The starting design was a nanobody modelled against the tRNA-binding domain of the phenylalanine--tRNA ligase beta subunit from Parasynechococcus marenigrum. Every structure and effect described here was computed, and none rests on a binding measurement.

Target sequence: SARAKGVVVGFVKDREKHPNADKLSVCQVDIGSEESIQIVCGAKNVRAGLHVPVAMVGAELPAVNLTIKSGELRGVSSNGMICSLSELGLATESDGIAELDALTDELPALGAPVA

Starting nanobody: QLQLVESGGGLVQAGGSMRLSCAASRNIAVYYVGWHRQAPGKQRELVAKIKYSDTDYADSVKGRFTISRDNTKNTVYLQMNSLKVEDTAVYYCAASLETYPIPYWGQGTQVTVSS

Predicted structure:
């Protein structure tokens, strides 16, 4: 299948600037589970209050040939990926993460599949 | 998985030119692609990077090196002109996503600049 798997609706609860990287953000993201997940993101448009597509650890993104793993970015753990439209295969080019609030009037519940 | 293979390295006299290629196994149009180098006994350093049409270079190579890409061939190039002995290094291609900046690496290609 060419379809993304393991991508769900998430909500960015908190965004802080990465302590050692001007262009990275450390985000706390709610996907409908008891604990938020921490995700490091390099997109300029990420901010608290957004509903976004979140690729969980183990997610498969065929448009970019990527399986999401836990990792560390300049000393800060990252346990998922906040996706752009192009990374989901929904656009040829895109700038920044997909802001689901701007794309639909009917958002699915947190943790529900996207795409 | 995304795989990257560098080629085009070898021996060249100072003042000469060389072009390196980084062939990707899959479409890399949405990736940042960078060339890094590691001289003996030194840390790996970024030399040049490209995303879409935007390029950036290390100060030490500005005006001498040009990064470019051909998305129809899934290939990124590094044109190296006015080569200096201090450009001698193993050159590595890396690809990463802005929103998930954990890179894939190639195995490297040796560039040796003789005086």
């Amino acid at each position: 299948s060419a379809r993304a798997k393991g991508v769900v609706v998430g909500f960015v609860k908190d965004r802080e600037k990465h302590p050692n990287a001007d262009k990275l953000s450390v985000c706390q993201v709610d996907i409908g589970s008891e604990e938020s997940i921490q995700i490091v993101c390099g997109a300029k448009n990420v901010r608290a209050g957004l509903h976004v597509p979140v690729a969980m650890v183990g997610a498969e993104l065929p448009a970019v040939n990527l399986t999401i793993k836990s990792g560390e970015l300049r000393g800060v753990s990252s346990n998922g990926m906040i996706c752009s439209l192009s990374e989901l295969g929904l656009a040829t080019e895109s700038d920044g993460i997909a802001e689901l609030d701007a794309l639909t009037d009917e958002l699915p519940a947190l943790g529900a599949p996207v795409a | 998985q995304l795989q990257l293979v560098e080629s085009g390295g070898g021996l060249v006299q100072a003042g000469g030119s060389m072009r390196l290629s980084c062939a990707a196994s899959r479409n890399i149009a949405v990736y940042y692609v960078g060339w890094h180098r590691q001289a003996p006994g030194k840390q790996r350093e970024l030399v040049a990077k490209i995303k879409y049409s935007d390029t950036d270079y290390a100060d030490s190579v500005k005006g001498r090196f040009t990064i470019s890409r051909d998305n129809t061939k899934n290939t990124v190039y590094l044109q190296m002109n006015s080569l200096k002995v201090e450009d001698t290094a193993v050159y590595y291609c890396a690809a990463s996503l802005e929103t998930y900046p954990i890179p894939y690496w190639g195995q490297g290609t040796q560039v040796t600049v003789s005086s």

Residues are numbered sequentially along each chain, without an antibody numbering scheme. The nanobody met the target mainly through CDR3. Its Tyr100 lay against target Leu66, Ile68 and Met81 and hydrogen-bonded to the Lys69 backbone, while binder Pro101 and Ile102 together covered target Leu24 and Leu73. Earlier in the loop, Leu97 touched target Val64 and Glu87, Glu98 paired backbone to backbone with target Gly42, and Thr99 hydrogen-bonded to target Glu87. From CDR1, Arg26 and Tyr31 reached target Asn65 and Val64, respectively, and from CDR2, Tyr52 met target Glu93 and Ser94.

Each design below mutated the best nanobody up to that point, called the parent sequence, and was compared with it.

Leu97Phe lowered predicted affinity. Leucine had rested against target Val64 and Glu87, whereas the phenylalanine variant could not be placed reliably on the target. A rigid aromatic ring may have been too bulky for a space that accommodated a branched aliphatic chain.

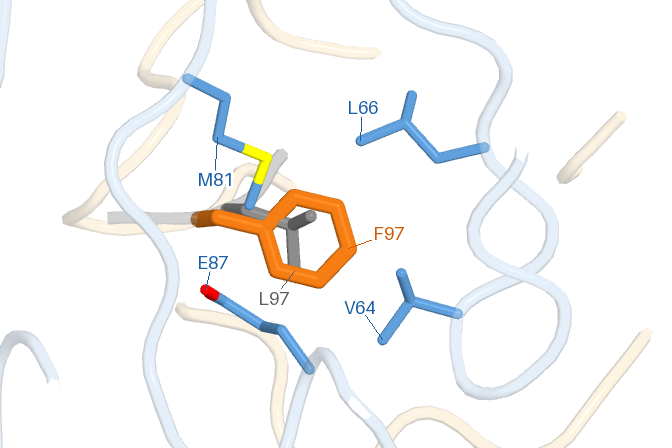
Leu97Phe beside target Val64, Leu66, Met81 and Glu87, with the old side chain gray, the new one orange and target residues blue. Only one of the repeated predictions is pictured each time, with dashes for its possible hydrogen bonds; the text goes by what most predictions agree on, which may be fewer bonds.

Leu97Asn also gave a predicted loss, and its binding geometry was uncertain. Asparagine is close to leucine in size, so bulk was an unlikely cause. More plausibly, a polar amide made a poor partner for the methyl groups of target Val64.

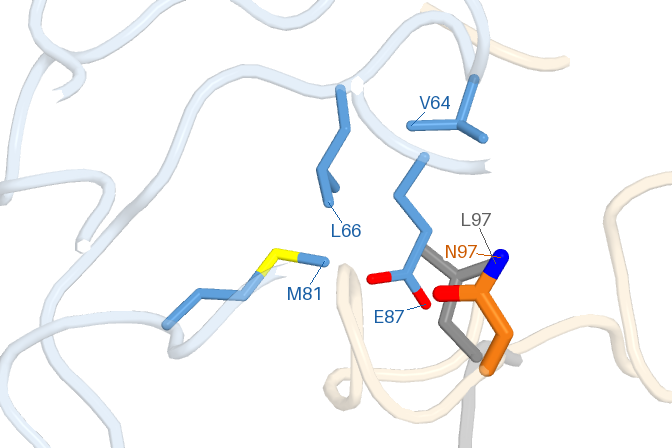
Leu97Asn overlaid on the parent pose, near target Val64, Leu66, Met81 and Glu87.

With Thr99His, predicted affinity was lower. Threonine had hydrogen-bonded to target Glu87 while touching it and Ile97. Histidine can also donate a hydrogen bond, but its larger ring probably could not do so from the same place. No dependable model of the complex emerged to check this.

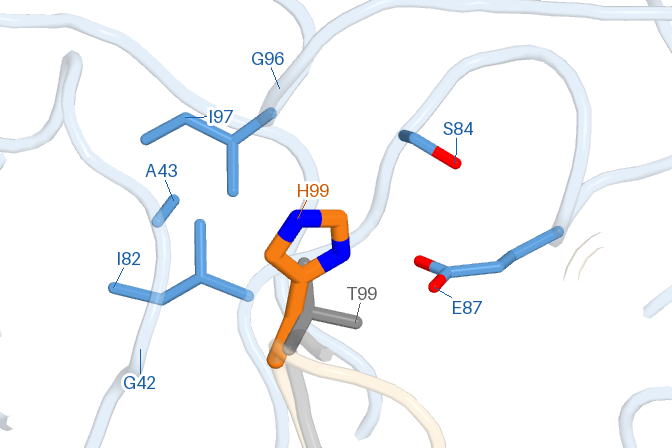
Thr99His among target Gly42, Ser84, Glu87 and Ile97.

Tyr52Asn + Tyr100Leu produced a predicted loss and no well-defined complex. Each tyrosine had combined packing with a hydrogen bond to the target backbone, at Ser94 and Lys69 respectively. The shorter replacements were unlikely to do both jobs, although the loss could not be assigned to either one. The starting design remained the parent sequence.

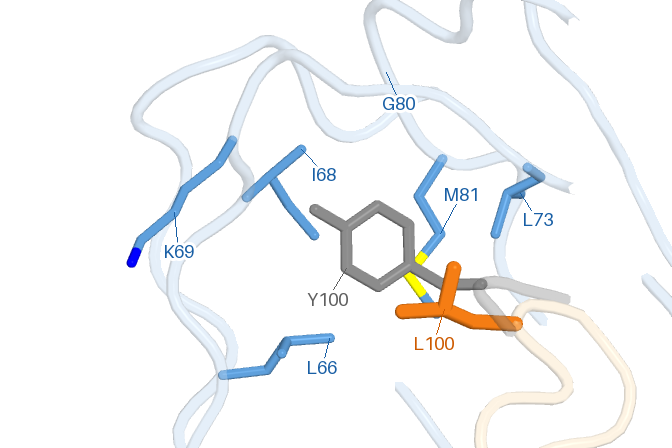
Tyr100Leu with target Leu66, Ile68, Lys69 and Met81.

Asp54Arg, in CDR2, brought a large predicted gain. Aspartate had made no lasting contact, but arginine formed a salt bridge with target Asp95. Exchanging a short, negative side chain for a long, positive one apparently supplied both the reach and the charge to engage this acidic loop. This design became the parent sequence.

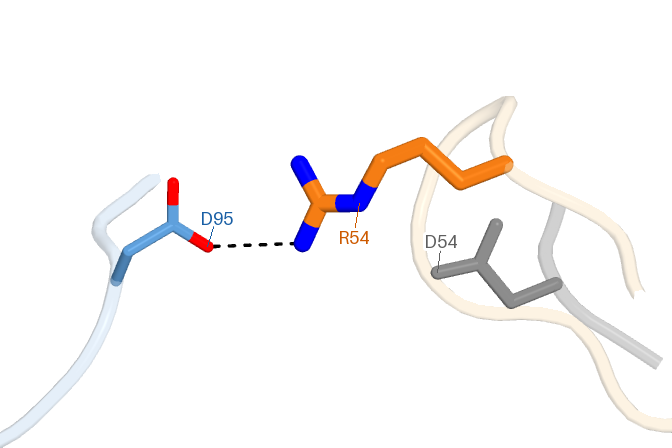
Asp54Arg and target Asp95.

Predicted affinity was much lower with Arg54Tyr + Pro101Tyr, and the nanobody's placement became unclear. The first mutation removed the charge that paired with target Asp95. The second put a large aromatic group where a compact proline had touched target Leu24 and perhaps stiffened CDR3. Either or both could have been responsible.

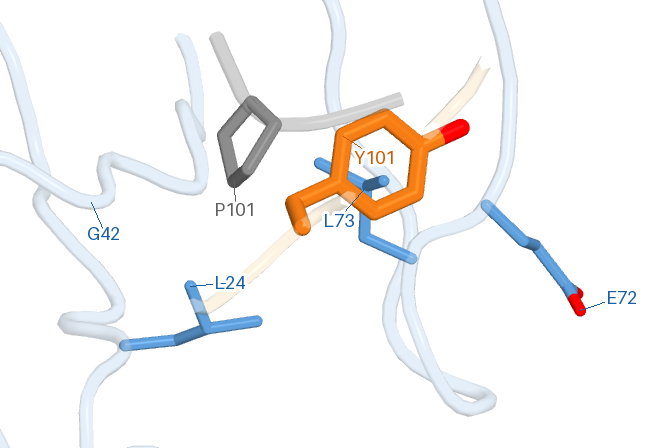
Pro101Tyr superimposed on the parent pose, with target Leu24, Gly42, Glu72 and Leu73.

Glu98Arg led to a predicted loss. In the parent sequence, glutamate only grazed target Gly42, Ala43 and Gly96. Arginine lay against Gly42 and made a backbone hydrogen bond with it, but also brought positive charge near target Lys44, and binder Thr99 lost its contact with target Ile97. Repulsion may have outweighed the closer fit, a reminder that a charge has to suit all of its neighbours.

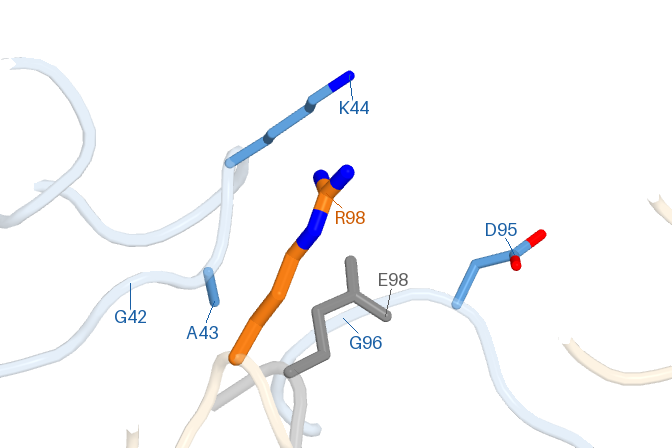
Glu98Arg near target Gly42, Ala43, Lys44 and Asp95.

Arg54Gly caused a large predicted loss. With no side chain at this position, the salt bridge to target Asp95 disappeared, and binder Thr99 again parted from target Ile97. This supported the inference that arginine contributed an attraction of its own, beyond simply removing the original aspartate.

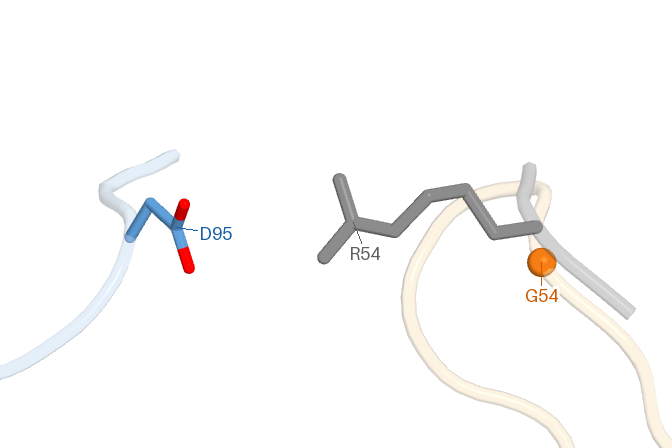
Arg54Gly opposite target Asp95.

For Leu97Thr, predicted affinity was far lower. Threonine still touched target Val64 and added packing and a hydrogen bond with Glu87. Elsewhere, however, binder Val30 lost contact with target Val64, and binder Tyr100 lost its hydrogen bond to the target Lys69 backbone. The smaller residue may have shifted the loops, so that a new local bond came at a greater cost across the interface.

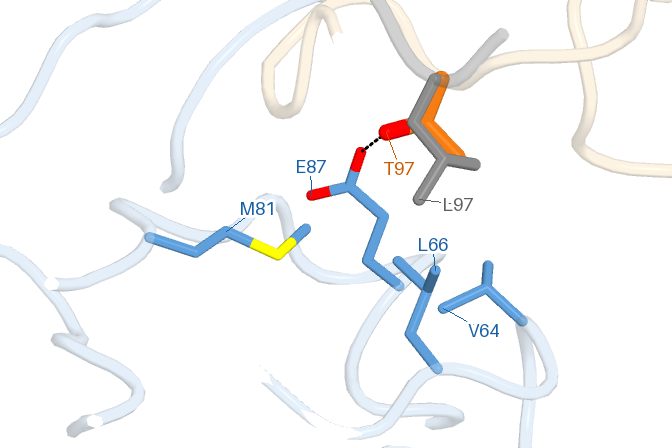
Leu97Thr beside target Val64, Leu66, Met81 and Glu87.

Thr99His, now made in the parent sequence carrying Arg54, gave a large predicted loss. Once more, threonine's contacts with target Glu87 and Ile97 gave way to an unresolved binding mode. The salt bridge in CDR2 evidently did not make histidine acceptable in this part of CDR3.

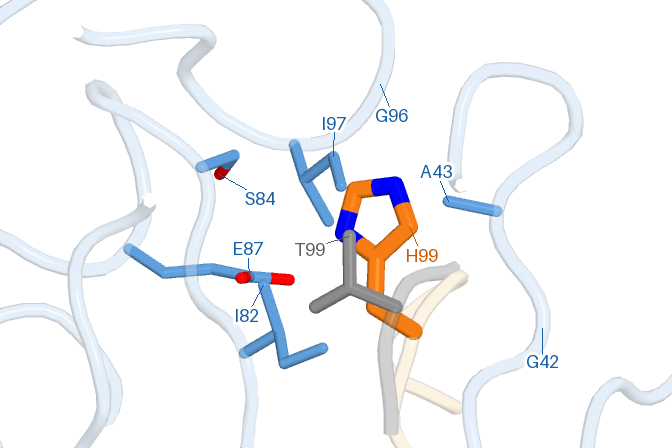
Thr99His surrounded by target Ala43, Ile82, Glu87 and Ile97.

Tyr31Trp + Tyr52Glu sharply lowered predicted affinity, leaving no trustworthy arrangement of the two proteins. Binder Tyr31 had hydrogen-bonded to the target Val64 backbone, and binder Tyr52 to target Ser86 and the Ser94 backbone. Tryptophan lacks tyrosine's hydroxyl, and glutamate would have put negative charge near target Glu93. Both were plausible costs, but this design did not separate them.

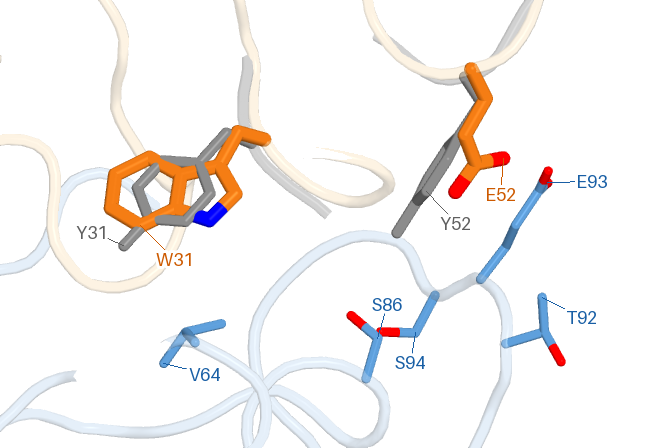
Tyr31Trp + Tyr52Glu overlaid on the parent pose, with target Val64, Ser86, Glu93 and Ser94.

A large predicted loss followed Thr99Val + Pro101Val. Valine resembles threonine in shape but has no hydroxyl to offer target Glu87. In place of proline, next to target Leu24, it kept the hydrophobic character but released a constraint on the backbone. The modelled complex was too uncertain to show which change mattered more.

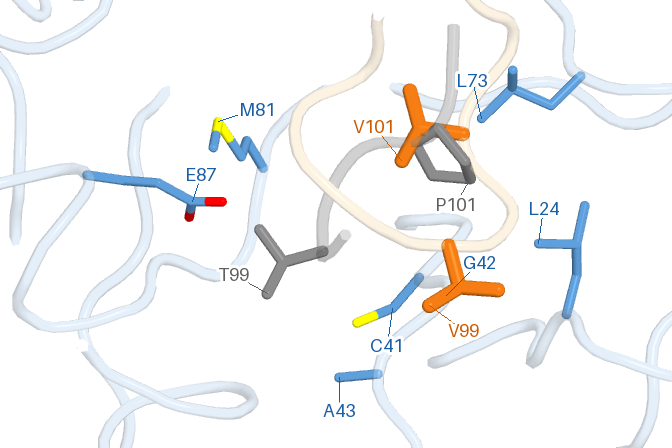
Thr99Val + Pro101Val placed on the parent pose, near target Leu24, Gly42, Leu73 and Glu87.

With Ile102Phe, predicted affinity was much higher. Isoleucine had touched only target Leu73, while phenylalanine kept that contact and extended to Gly71. Glycine leaves the backbone of a strand exposed, which probably offered a good surface for a flat ring. Binder Thr99 lost its contact with target Ile97 here too, suggesting that this contact was dispensable. Phe102 joined Arg54 in the parent sequence.

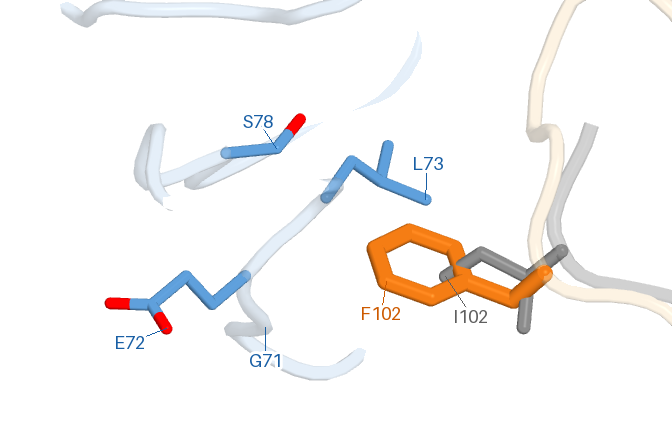
Ile102Phe with target Gly71, Glu72, Leu73 and Ser78.

Tyr100Phe resulted in a large predicted loss. The ring still lay against target Leu66, Ile68 and Met81, but the hydrogen bond to the Lys69 backbone was gone. Because these side chains differ only by a hydroxyl, the comparison was unusually clean, and it suggested that this bond helped anchor CDR3.

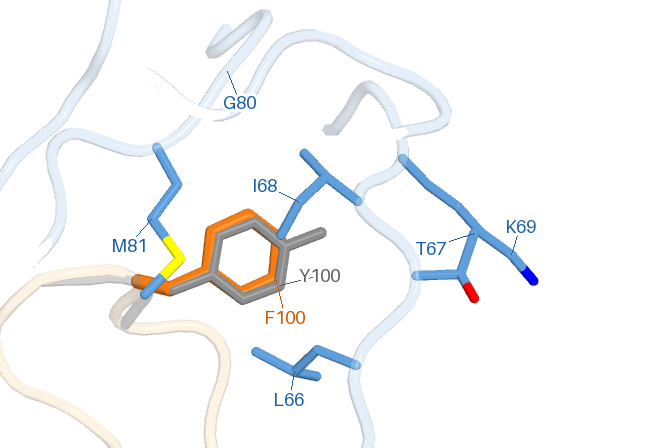
Tyr100Phe beside target Leu66, Ile68, Lys69 and Met81.

Val30Leu, in CDR1, left predicted affinity essentially unchanged. Leucine kept valine's contacts with target Val64 and Ser86 and added Ala63, and binder Phe102 reached target Ser78. Meanwhile, binder Tyr52 lost its hydrogen bond to target Ser86, and binder Leu97 its contact with target Glu87. These changes seemed to cancel, and the parent sequence kept valine.

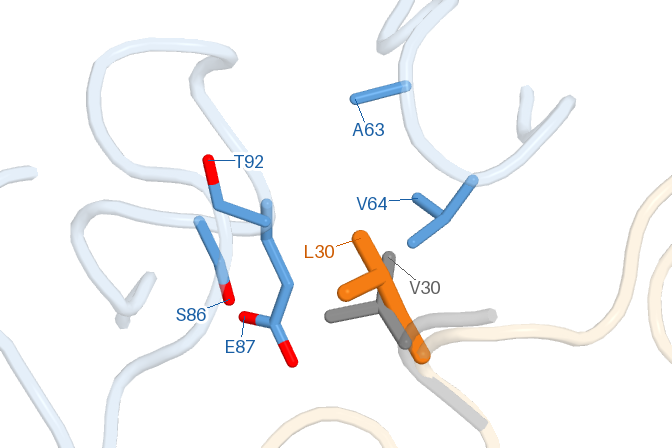
Val30Leu near target Ala63, Val64 and Ser86.

Tyr100Lys made predicted affinity much lower, and no convincing bound structure was found. Lysine replaced both the ring and the hydroxyl with a flexible, charged chain. That was probably a poor match for the hydrophobic patch of target Leu66, Ile68 and Met81, since burying an unpaired charge is costly.

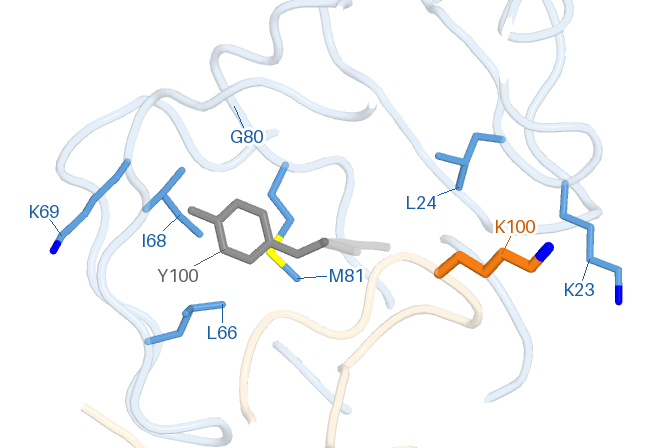
Tyr100Lys superimposed on the parent pose, among target Leu66, Ile68, Lys69 and Met81.

Arg26Trp + Val30Leu gave a predicted gain. Tryptophan lay against target Asn65, as arginine had. Leucine again added target Ala63, with the same contacts lost at binder Tyr52 and Leu97. Since Val30Leu alone had been neutral in this parent sequence, the gain pointed to Trp26, either by itself or together with Leu30, though the contacts did not explain why. Both mutations were kept.

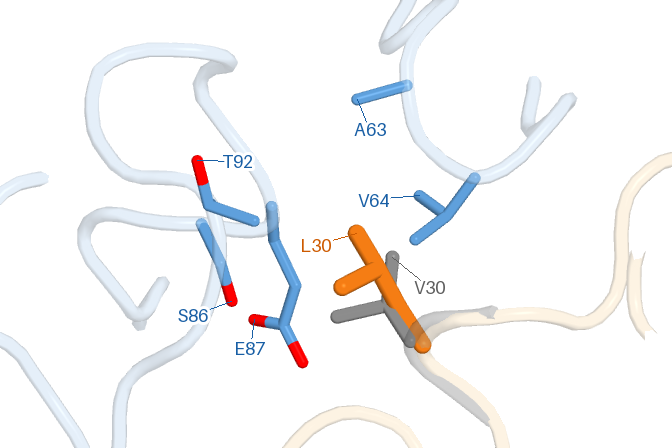
Val30Leu, from the paired mutation, with target Ala63, Val64 and Ser86.

The best design overall was therefore Arg26Trp + Val30Leu + Asp54Arg + Ile102Phe. Its predicted affinity was far higher than that of the starting design, and its interface was modelled with confidence.

Final nanobody: QLQLVESGGGLVQAGGSMRLSCAASWNIALYYVGWHRQAPGKQRELVAKIKYSRTDYADSVKGRFTISRDNTKNTVYLQMNSLKVEDTAVYYCAASLETYPFPYWGQGTQVTVSS

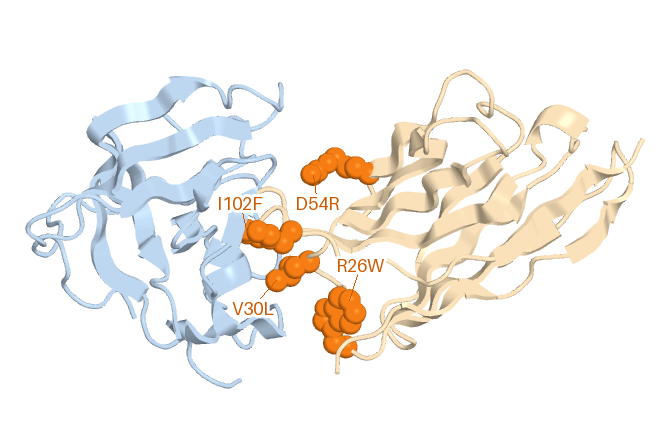
The whole final complex, with the target pale blue, the nanobody pale orange and the side chains that differ from the start as orange spheres.

Taken together, the predictions favored a binder whose CDR3 combined hydrophobic packing with well-placed hydrogen bonds. Position 100 called for tyrosine, with its ring on target Leu66, Ile68 and Met81 and its hydroxyl at the Lys69 backbone. Position 102 did better with an aromatic ring across target Gly71 and Leu73. Leucine at 97, against target Val64, outperformed the bulkier and the more polar alternatives, and position 99 suited a small hydrogen-bond donor, threonine, facing target Glu87.

Outside CDR3, the clearest predicted preference was for a long, positive side chain at binder position 54 to pair with target Asp95, with a smaller benefit from Trp26 and Leu30 together. Binder Tyr31, Tyr52 and Pro101 appeared worth keeping, although they were only ever replaced in double mutations. The predictions argued against removing the hydroxyl or adding a charge at binder position 100, giving up the positive charge at 54, placing histidine at 99, or putting arginine at 98 beside target Lys44.